Swapping residues in a nanobody against bacterial CTP synthase

The surface covered by this nanobody was made up of a polar stretch at the end of a helix, a group of loops with exposed prolines and backbone groups, and the target's C-terminal tail. The target was a bacterial sequence annotated as CTP synthase (glutamine hydrolyzing), possibly just one domain of the enzyme.

Target sequence: MKKVALIAEYDPSFEPHVATERALRHSADGAGLEIKGDWISTEDLGPELYSEYQGLWIGPGSPYRNMRKTLEVIRYARENDVPLLGTCGGFQHVILEIARNMLGFKEAEHAEYDPYASDLFISELACSLAGREMALSLTQGSRAAALYGSTRTTERYYCNFGVNPAYVEELKKAPIRVSGSDAEGEIRVVEIPAHRFFIATLFVPQARSTRSCPHPLVDGFVKAVSAPLTRFS

Starting nanobody: DVQLVESGGGLVQPGGSLRLSCAASESTISLYPMAWYRQGPGEQRELVAVIFPSGKTRYADSVKGRFTISRDNAKNMVYLLMSNLRPEDTAVYYCNRNENDPWGQGTQVTVSS

Predicted complex (target, then binder):
């Protein structure tokens, strides 16, 4: 039986967390796979996680109680080809990890943790997206577009923070692919093409998952967790 | 952008071996996954092997057990050791950092009797 670490400060009254559990089940059941999801607080992250879990889902919610440990786990997945799905706060922390560890911005920060930091890669959105469904475009030829079967989709957001526009050109220097953007060109999806599965979204794909129609990003994540990819699929 | 120069290709008989080299212009390749791709006549370019910053590797099923990717970060070099070559391995081989760089000229590998 494969195991997924669901990383966030679990709150059963927070709709996106409940949706995470359901979406994992929808995709596992739809594929006929035995997958267990365990919630792990960011304070409890440690090296034993790497041998126990075959996939990492950096869940919705912010701030995390332990950003440093969360960034270490994201780095491990990135460097070791461990399947990772980052959503909402998870997307935000994927961006911070890349900024600090790949682009050399050691002081890269999230405005919710420290609004006065010098390099706010994650800043408050001009308009809150919390509770909204918004259209976005997916880059043709990307993993995300292939999973959706389309270059357009509509997704639900729960967040007030996103990529600071001042750092978009710096982020493009990293070996990530911006595979989803909104109508204004704001970054909504990033992925690592050579990885088994490494996709992060500012939106919350689990919120749209149902038993009869599991979300395609979660399907892709579950498949990567459960079996070796054939040709990096 | 990083410039990547492939070399080491050639004509070889089935069952033979070749070692491909990729010279990178930038010394920070250790931070990125580095990969070999190939494109046969009339085919789309396909990922063959990847090496991650940790040293972990992954291979396409068609080459697993026959090809070995490696790198020397001090020399900014990535290698592909190809063994037990088959006619279907005939292609132009390219290296790239996660598909983000301009593609080089590649190096031709031809496997024929």
């Amino acid at each position: 039986m494969k195991k997924v670490a669901l990383i966030a400060e679990y709150d059963p009254s927070f709709e996106p967390h409940v949706a995470t559990e359901r979406a994992l089940r929808h995709s596992a059941d739809g594929a006929g796979l035995e997958i267990k999801g365990d919630w792990i607080s960011t304070e409890d992250l440690g090296p034993e996680l790497y041998s126990e879990y075959q996939g990492l889902w950096i869940g919705p919610g912010s701030p995390y109680r332990n950003m440093r440990k969360t960034l270490e786990v994201i780095r491990y997945a990135r460097e070791n080809d461990v399947p990772l799905l980052g959503t909402c706060g998870g997307f935000q922390h994927v961006i911070l990890e890349i900024a600090r560890n790949m682009l050399g911005f050691k002081e890269a920060e999230h405005a919710e943790y420290d609004p006065y930091a010098s390099d706010l890669f994650i800043s408050e959105l001009a308009c809150s997206l919390a509770g909204r469904e918004m259209a976005l475009s997916l880059t043709q030829g990307s993993r995300a577009a292939a999973l959706y079967g389309s270059t357009r989709t509509t997704e639900r957001y729960y967040c007030n923070f996103g990529v600071n526009p001042a750092y978009v050109e710096e982020l493009k220097k990293a070996p990530i692919r911006v595979s989803g953007s909104d109508a204004e060109g704001e970054i909504r999806v990033v992925e690592i093409p050579a990885h088994r599965f490494f996709i992060a979204t500012l939106f919350v794909p689990q919120a749209r998952s149902t038993r009869s129609c599991p979300h395609p990003l979660v399907d892709g994540f579950v498949k990567a967790v459960s079996a070796p990819l054939t040709r990096f699929s | 952008d990083v410039q990547l120069v492939e070399s080491g290709g050639g004509l070889v008989q089935p069952g033979g071996s070749l070692r491909l080299s990729c010279a990178a212009s930038e010394s920070t390749i250790s931070l990125y996954p580095m990969a070999w791709y190939r494109q046969g006549p009339g085919e789309q370019r396909e990922l063959v092997a990847v090496i991650f910053p940790s040293g972990k590797t992954r291979y396409a099923d068609s080459v697993k057990g026959r090809f070995t990717i490696s790198r020397d970060n001090a020399k900014n070099m990535v290698y592909l050791l190809m063994s037990n070559l088959r006619p279907e391995d005939t292609a132009v081989y390219y290296c790239n950092r996660n598909e983000n760089d301009p593609w080089g000229q590649g190096t031709q590998v031809t496997v024929s009797s």

Every structure and outcome here came from computer prediction, with no assay behind it. Residues are numbered sequentially along each chain, without an antibody numbering scheme.

At the start, the binder's CDR2 lay against target E79, N80 and D81 and reached A194 to R196. CDR1 touched target M102 and P175, while CDR3 met the loops around P175 and P193. A script chose the swaps, and each design was compared with the parent, meaning the best design up to that point.

1. F52R/Y59E changed CDR2. Binder F52 had packed against target E79, D81 and H195, while Y59 grazed T230 and F232 in the target's tail. The modelled interaction got much weaker, and no reliable pose emerged. Arginine might seem a natural partner for those acidic residues, but the site may have needed the flat packing surface of phenylalanine more than a charge. Y59E could also have contributed.

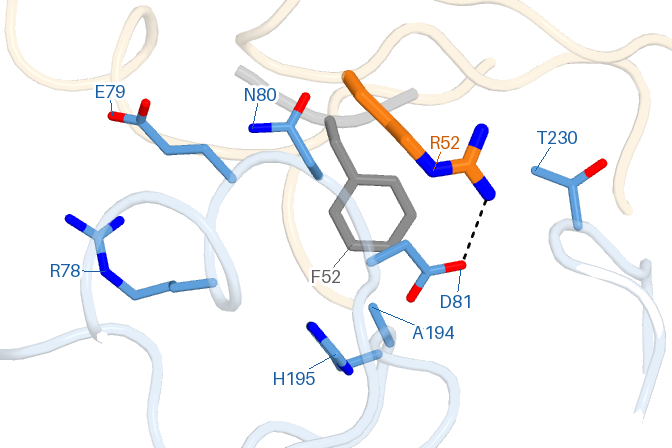
F52R near target E79, D81 and H195, with the old side chain gray, the new one orange and target residues blue. Here and below, any dashes link polar atoms that lie close in one sampled model; the text goes by what most predictions agree on, which may be fewer bonds.

2. P53I/S54T altered the tip of CDR2. Binder P53 had rested on target E79, and S54 had hydrogen-bonded to the E79 backbone and to N80. The result was a far weaker modelled interaction, with no dependable placement of the binder. Threonine kept a hydroxyl, but its extra branch, together with the loss of proline's rigidity, may have distorted the turn that presented those bonds.

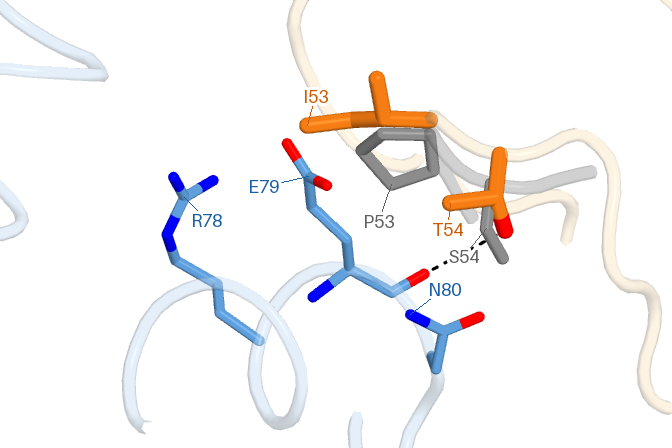
P53I and S54T beside target R78, E79 and N80.

3. N98S/N100G shortened side chains in CDR3. Binder N98 had hydrogen-bonded to the backbone of target P175 and A194 and packed on P193. N100 had bonded to the A174 backbone and leaned on P175. The modelled interaction got stronger, and this design became the parent. S98 only brushed target P175, I192, P193 and A194, and G100 made no lasting contact. Losing hydrogen bonds does not explain a gain, though smaller residues may have let the loop settle more easily.

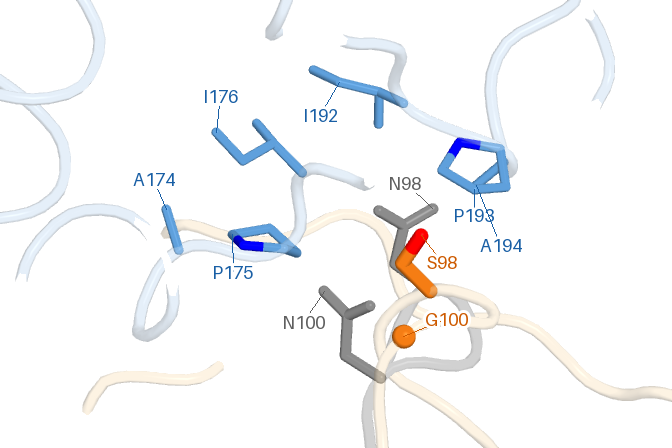
N98S and N100G near target A174, P175, P193 and A194.

4. P33L/M34L/S98K combined changes in CDR1 and CDR3. Binder P33 had packed on target A194, M34 had no steady contact, and S98 had only the light touches just described. These swaps strengthened the modelled interaction and were carried forward. L33 packed on target I192 as well as A194, L34 stayed off the target, and framework L47 now reached A194. K98 hydrogen-bonded to the backbone of target K172, A174 and I176 and packed on P175 and I176. Added nonpolar packing and lysine's reach toward backbone carbonyls were both plausible contributors, but could not be separated.

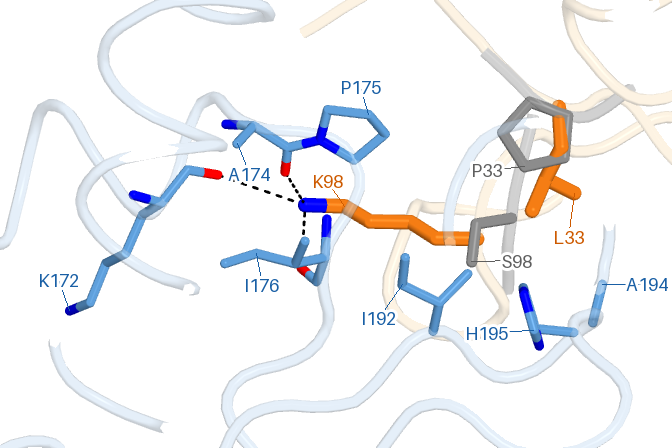
P33L and S98K with target K172, A174, I176, I192 and A194.

5. Y32R/A35V/Y59W came next. Binder Y32 had lain against target M102 and P175, A35 had skimmed A194, and Y59 by now packed on F232. The modelled interaction weakened sharply, leaving no trustworthy pose. An aromatic ring suits methionine and proline neighbours, so a charged arginine was probably a poor substitute. Extra bulk at 35 or 59 may also have caused crowding.

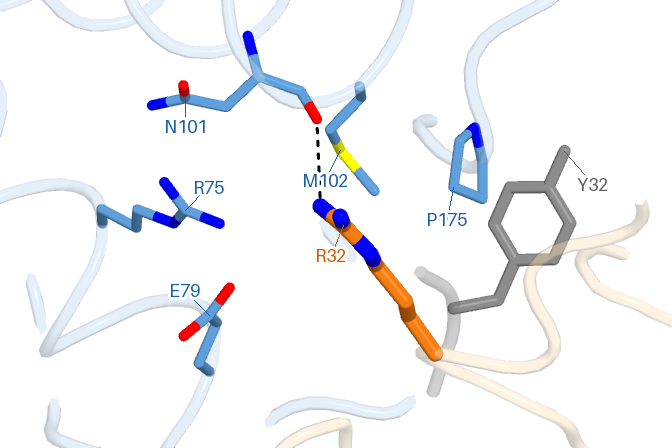
Y32R near target E79, M102 and P175.

6. Y59H/E99R replaced binder Y59, which sat on target F232, and E99, which formed a salt bridge with target R177 and packed on P193. A much weaker modelled interaction followed, and the binder could not be placed with confidence. The charge reversal was the obvious suspect, since it would put an arginine opposite another arginine, although histidine may also have packed less well at 59.

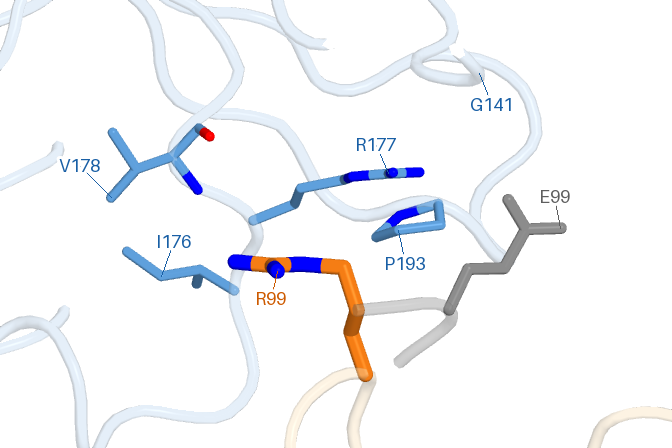
E99R near target R177 and P193.

7. V50M/K98L changed a residue at the edge of the interface and one within it. Binder V50 had just reached target A194, while K98 had bonded to the backbone of K172, A174 and I176. The modelled interaction became far weaker, with no convincing pose. Leucine cannot hydrogen-bond through its side chain, but serine had managed here without those bonds. A branched, nonpolar group beside backbone carbonyls was a likelier problem, as was the longer methionine at 50.

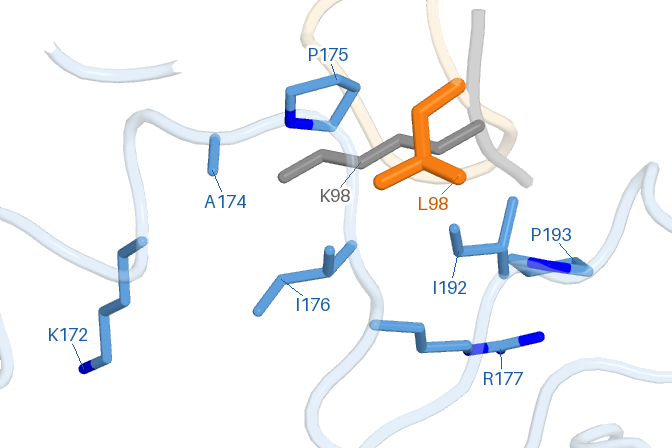
K98L beside target K172, A174, P175 and I176.

8. F52Y/K56S/Y59P returned to CDR2. Binder F52 had packed on target E79, D81 and H195, K56 on N80, and Y59 on F232. In the model, the interaction got much weaker and no pose was reliable. Tyrosine's hydroxyl may not have fitted, serine may have fallen short of N80, and proline could have disrupted the binder's strand at 59. The blame could not be assigned.

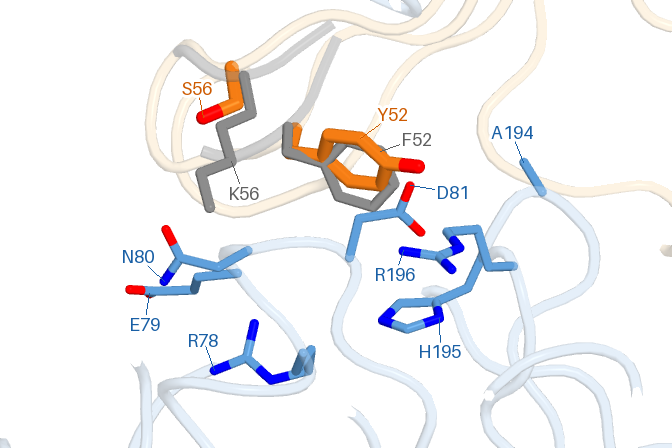
F52Y and K56S near target E79, N80, D81 and H195, with the variant laid onto the earlier design's pose.

9. T57I/K98S replaced binder T57, which had grazed target F232 and S233, and K98, with its backbone hydrogen bonds and packing around target P175. The modelled interaction came out stronger, making this the new parent. I57 had no steady contact, S98 packed on target P175, and framework K64 gained contact with T230. Lysine's hydrogen bonds were evidently dispensable in this setting. Isoleucine may have supported the CDR2 strand, but the contacts alone did not explain the improvement.

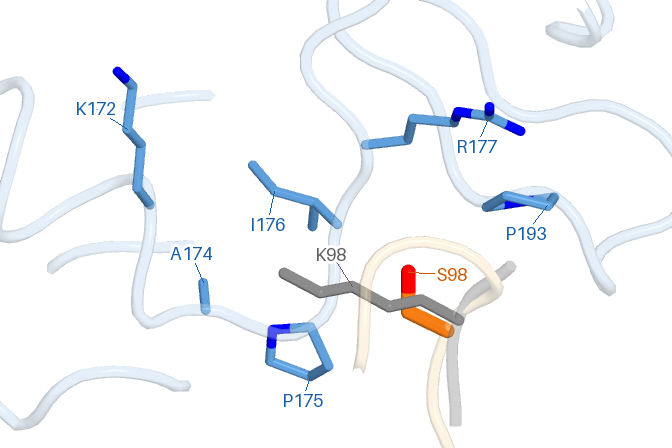
K98S near target K172, A174, P175 and I176.

10. Y32Q/S54F/R97G touched every CDR. Binder Y32 had packed on target M102 and P175, S54 had hydrogen-bonded to E79 and N80, and R97 had rested on P175. The modelled interaction fell off steeply, and no credible pose remained. Stripping packing from P175 while replacing a small hydrogen-bonding residue with a bulky ring probably undermined both patches.

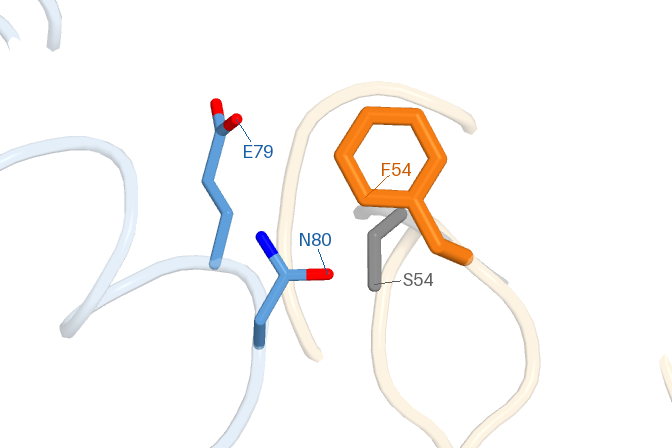
S54F beside target E79 and N80.

11. P53G/E99R exchanged the binder proline on target E79 and the glutamate paired with target R177. Again the modelled interaction was far weaker, without a dependable pose. E99R had now accompanied a large loss with different partner swaps, which supported charge repulsion as a cause. Glycine could also have loosened the CDR2 turn.

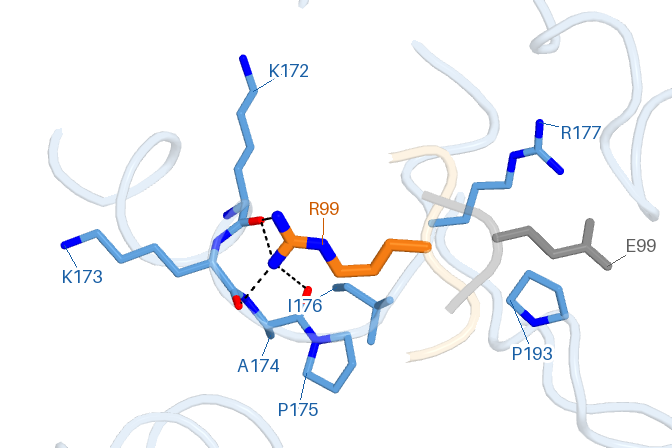
E99R with target P175, R177 and P193.

12. F52I/D101G removed the binder's ring from target E79, D81 and H195, along with an aspartate that lightly touched P175. This left the modelled interaction much weaker and the binder's position uncertain. Isoleucine kept the nonpolar character but lost the flat shape. With arginine and tyrosine also appearing in weaker designs, the site seemed to prefer phenylalanine specifically, though none of those swaps was tested alone.

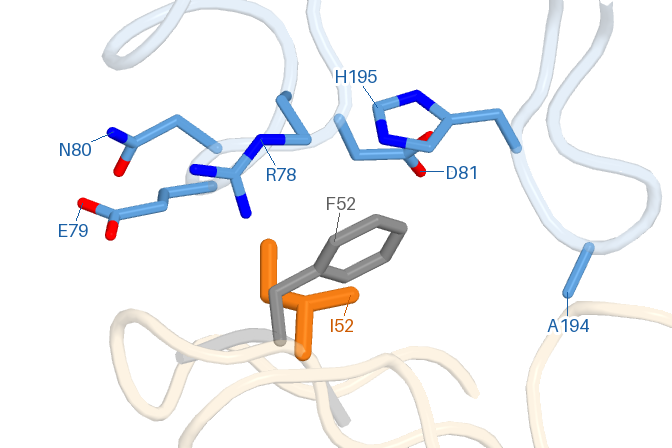
F52I near target E79, D81 and H195.

13. V50I/R58S changed binder V50, now packed on target F232, and R58. That arginine had formed a salt bridge with target D81, hydrogen-bonded to the A194 and R231 backbone, and packed on R196, T230 and F232. The modelled interaction got much weaker, although a pose was retained. I50 packed on A194 and F232, whereas S58 made only a hydrogen bond to R231. The loss most likely came from serine being too short, and uncharged, to link these parts of the target.

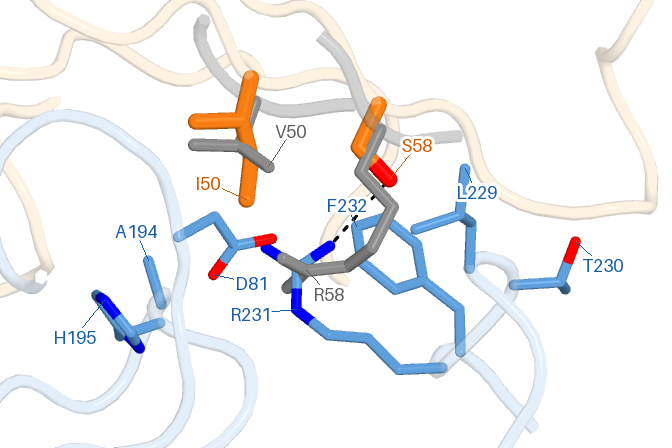
V50I and R58S with target D81, A194, R231 and F232.

14. L33M/E99L replaced binder L33, on target A194, and E99, on target R177 and P193. The outcome was a large weakening of the modelled interaction. M33 packed on I192 and A194, but L99 merely brushed R177 and P193, and binder R58 lost its contact with target T230. Since leucine brought no repelling charge, this suggested that the salt bridge itself mattered.

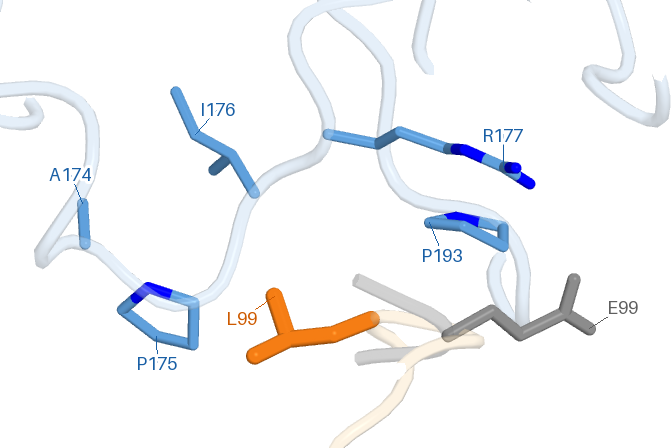
E99L beside target R177 and P193.

Design 9 was the best overall, with a confidently predicted interface and a modelled interaction far stronger than the start's. It carried P33L/M34L/T57I/N98S/N100G.

Final nanobody: DVQLVESGGGLVQPGGSLRLSCAASESTISLYLLAWYRQGPGEQRELVAVIFPSGKIRYADSVKGRFTISRDNAKNMVYLLMSNLRPEDTAVYYCNRSEGDPWGQGTQVTVSS

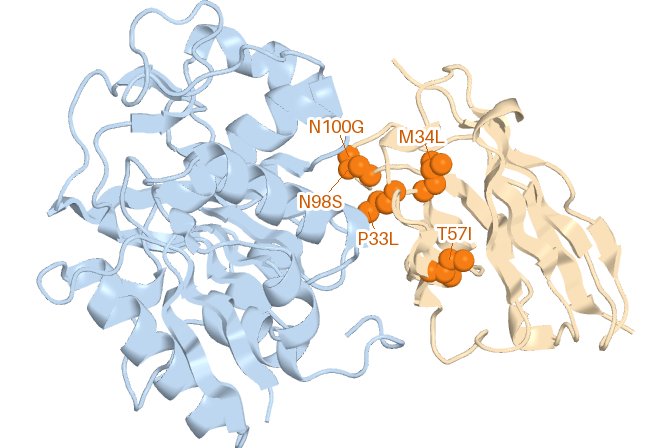
The final complex, with the target pale blue, the binder pale orange and side chains that differ from the start as orange spheres.

The predictions favored keeping the binder's charged anchors: a long, positive R58 reaching target D81, A194 and the tail, and an acidic E99 facing target R177. They also favored F52 against target E79, D81 and H195, a compact P53 and S54 turn at E79 and N80, and aromatic Y32 on M102 and P175. Nonpolar binder residues L33, L47 and V50 covered target A194 and F232, while serine at 98 and glycine at 100 sufficed near the P175 loop.

Every design contained several swaps, so these position preferences remained inferences. The changes that the predictions argued against were removing the charge at 58 or 99, reversing it at 99, reshaping the CDR2 tip, and replacing the aromatic residues at 32, 52 or 59.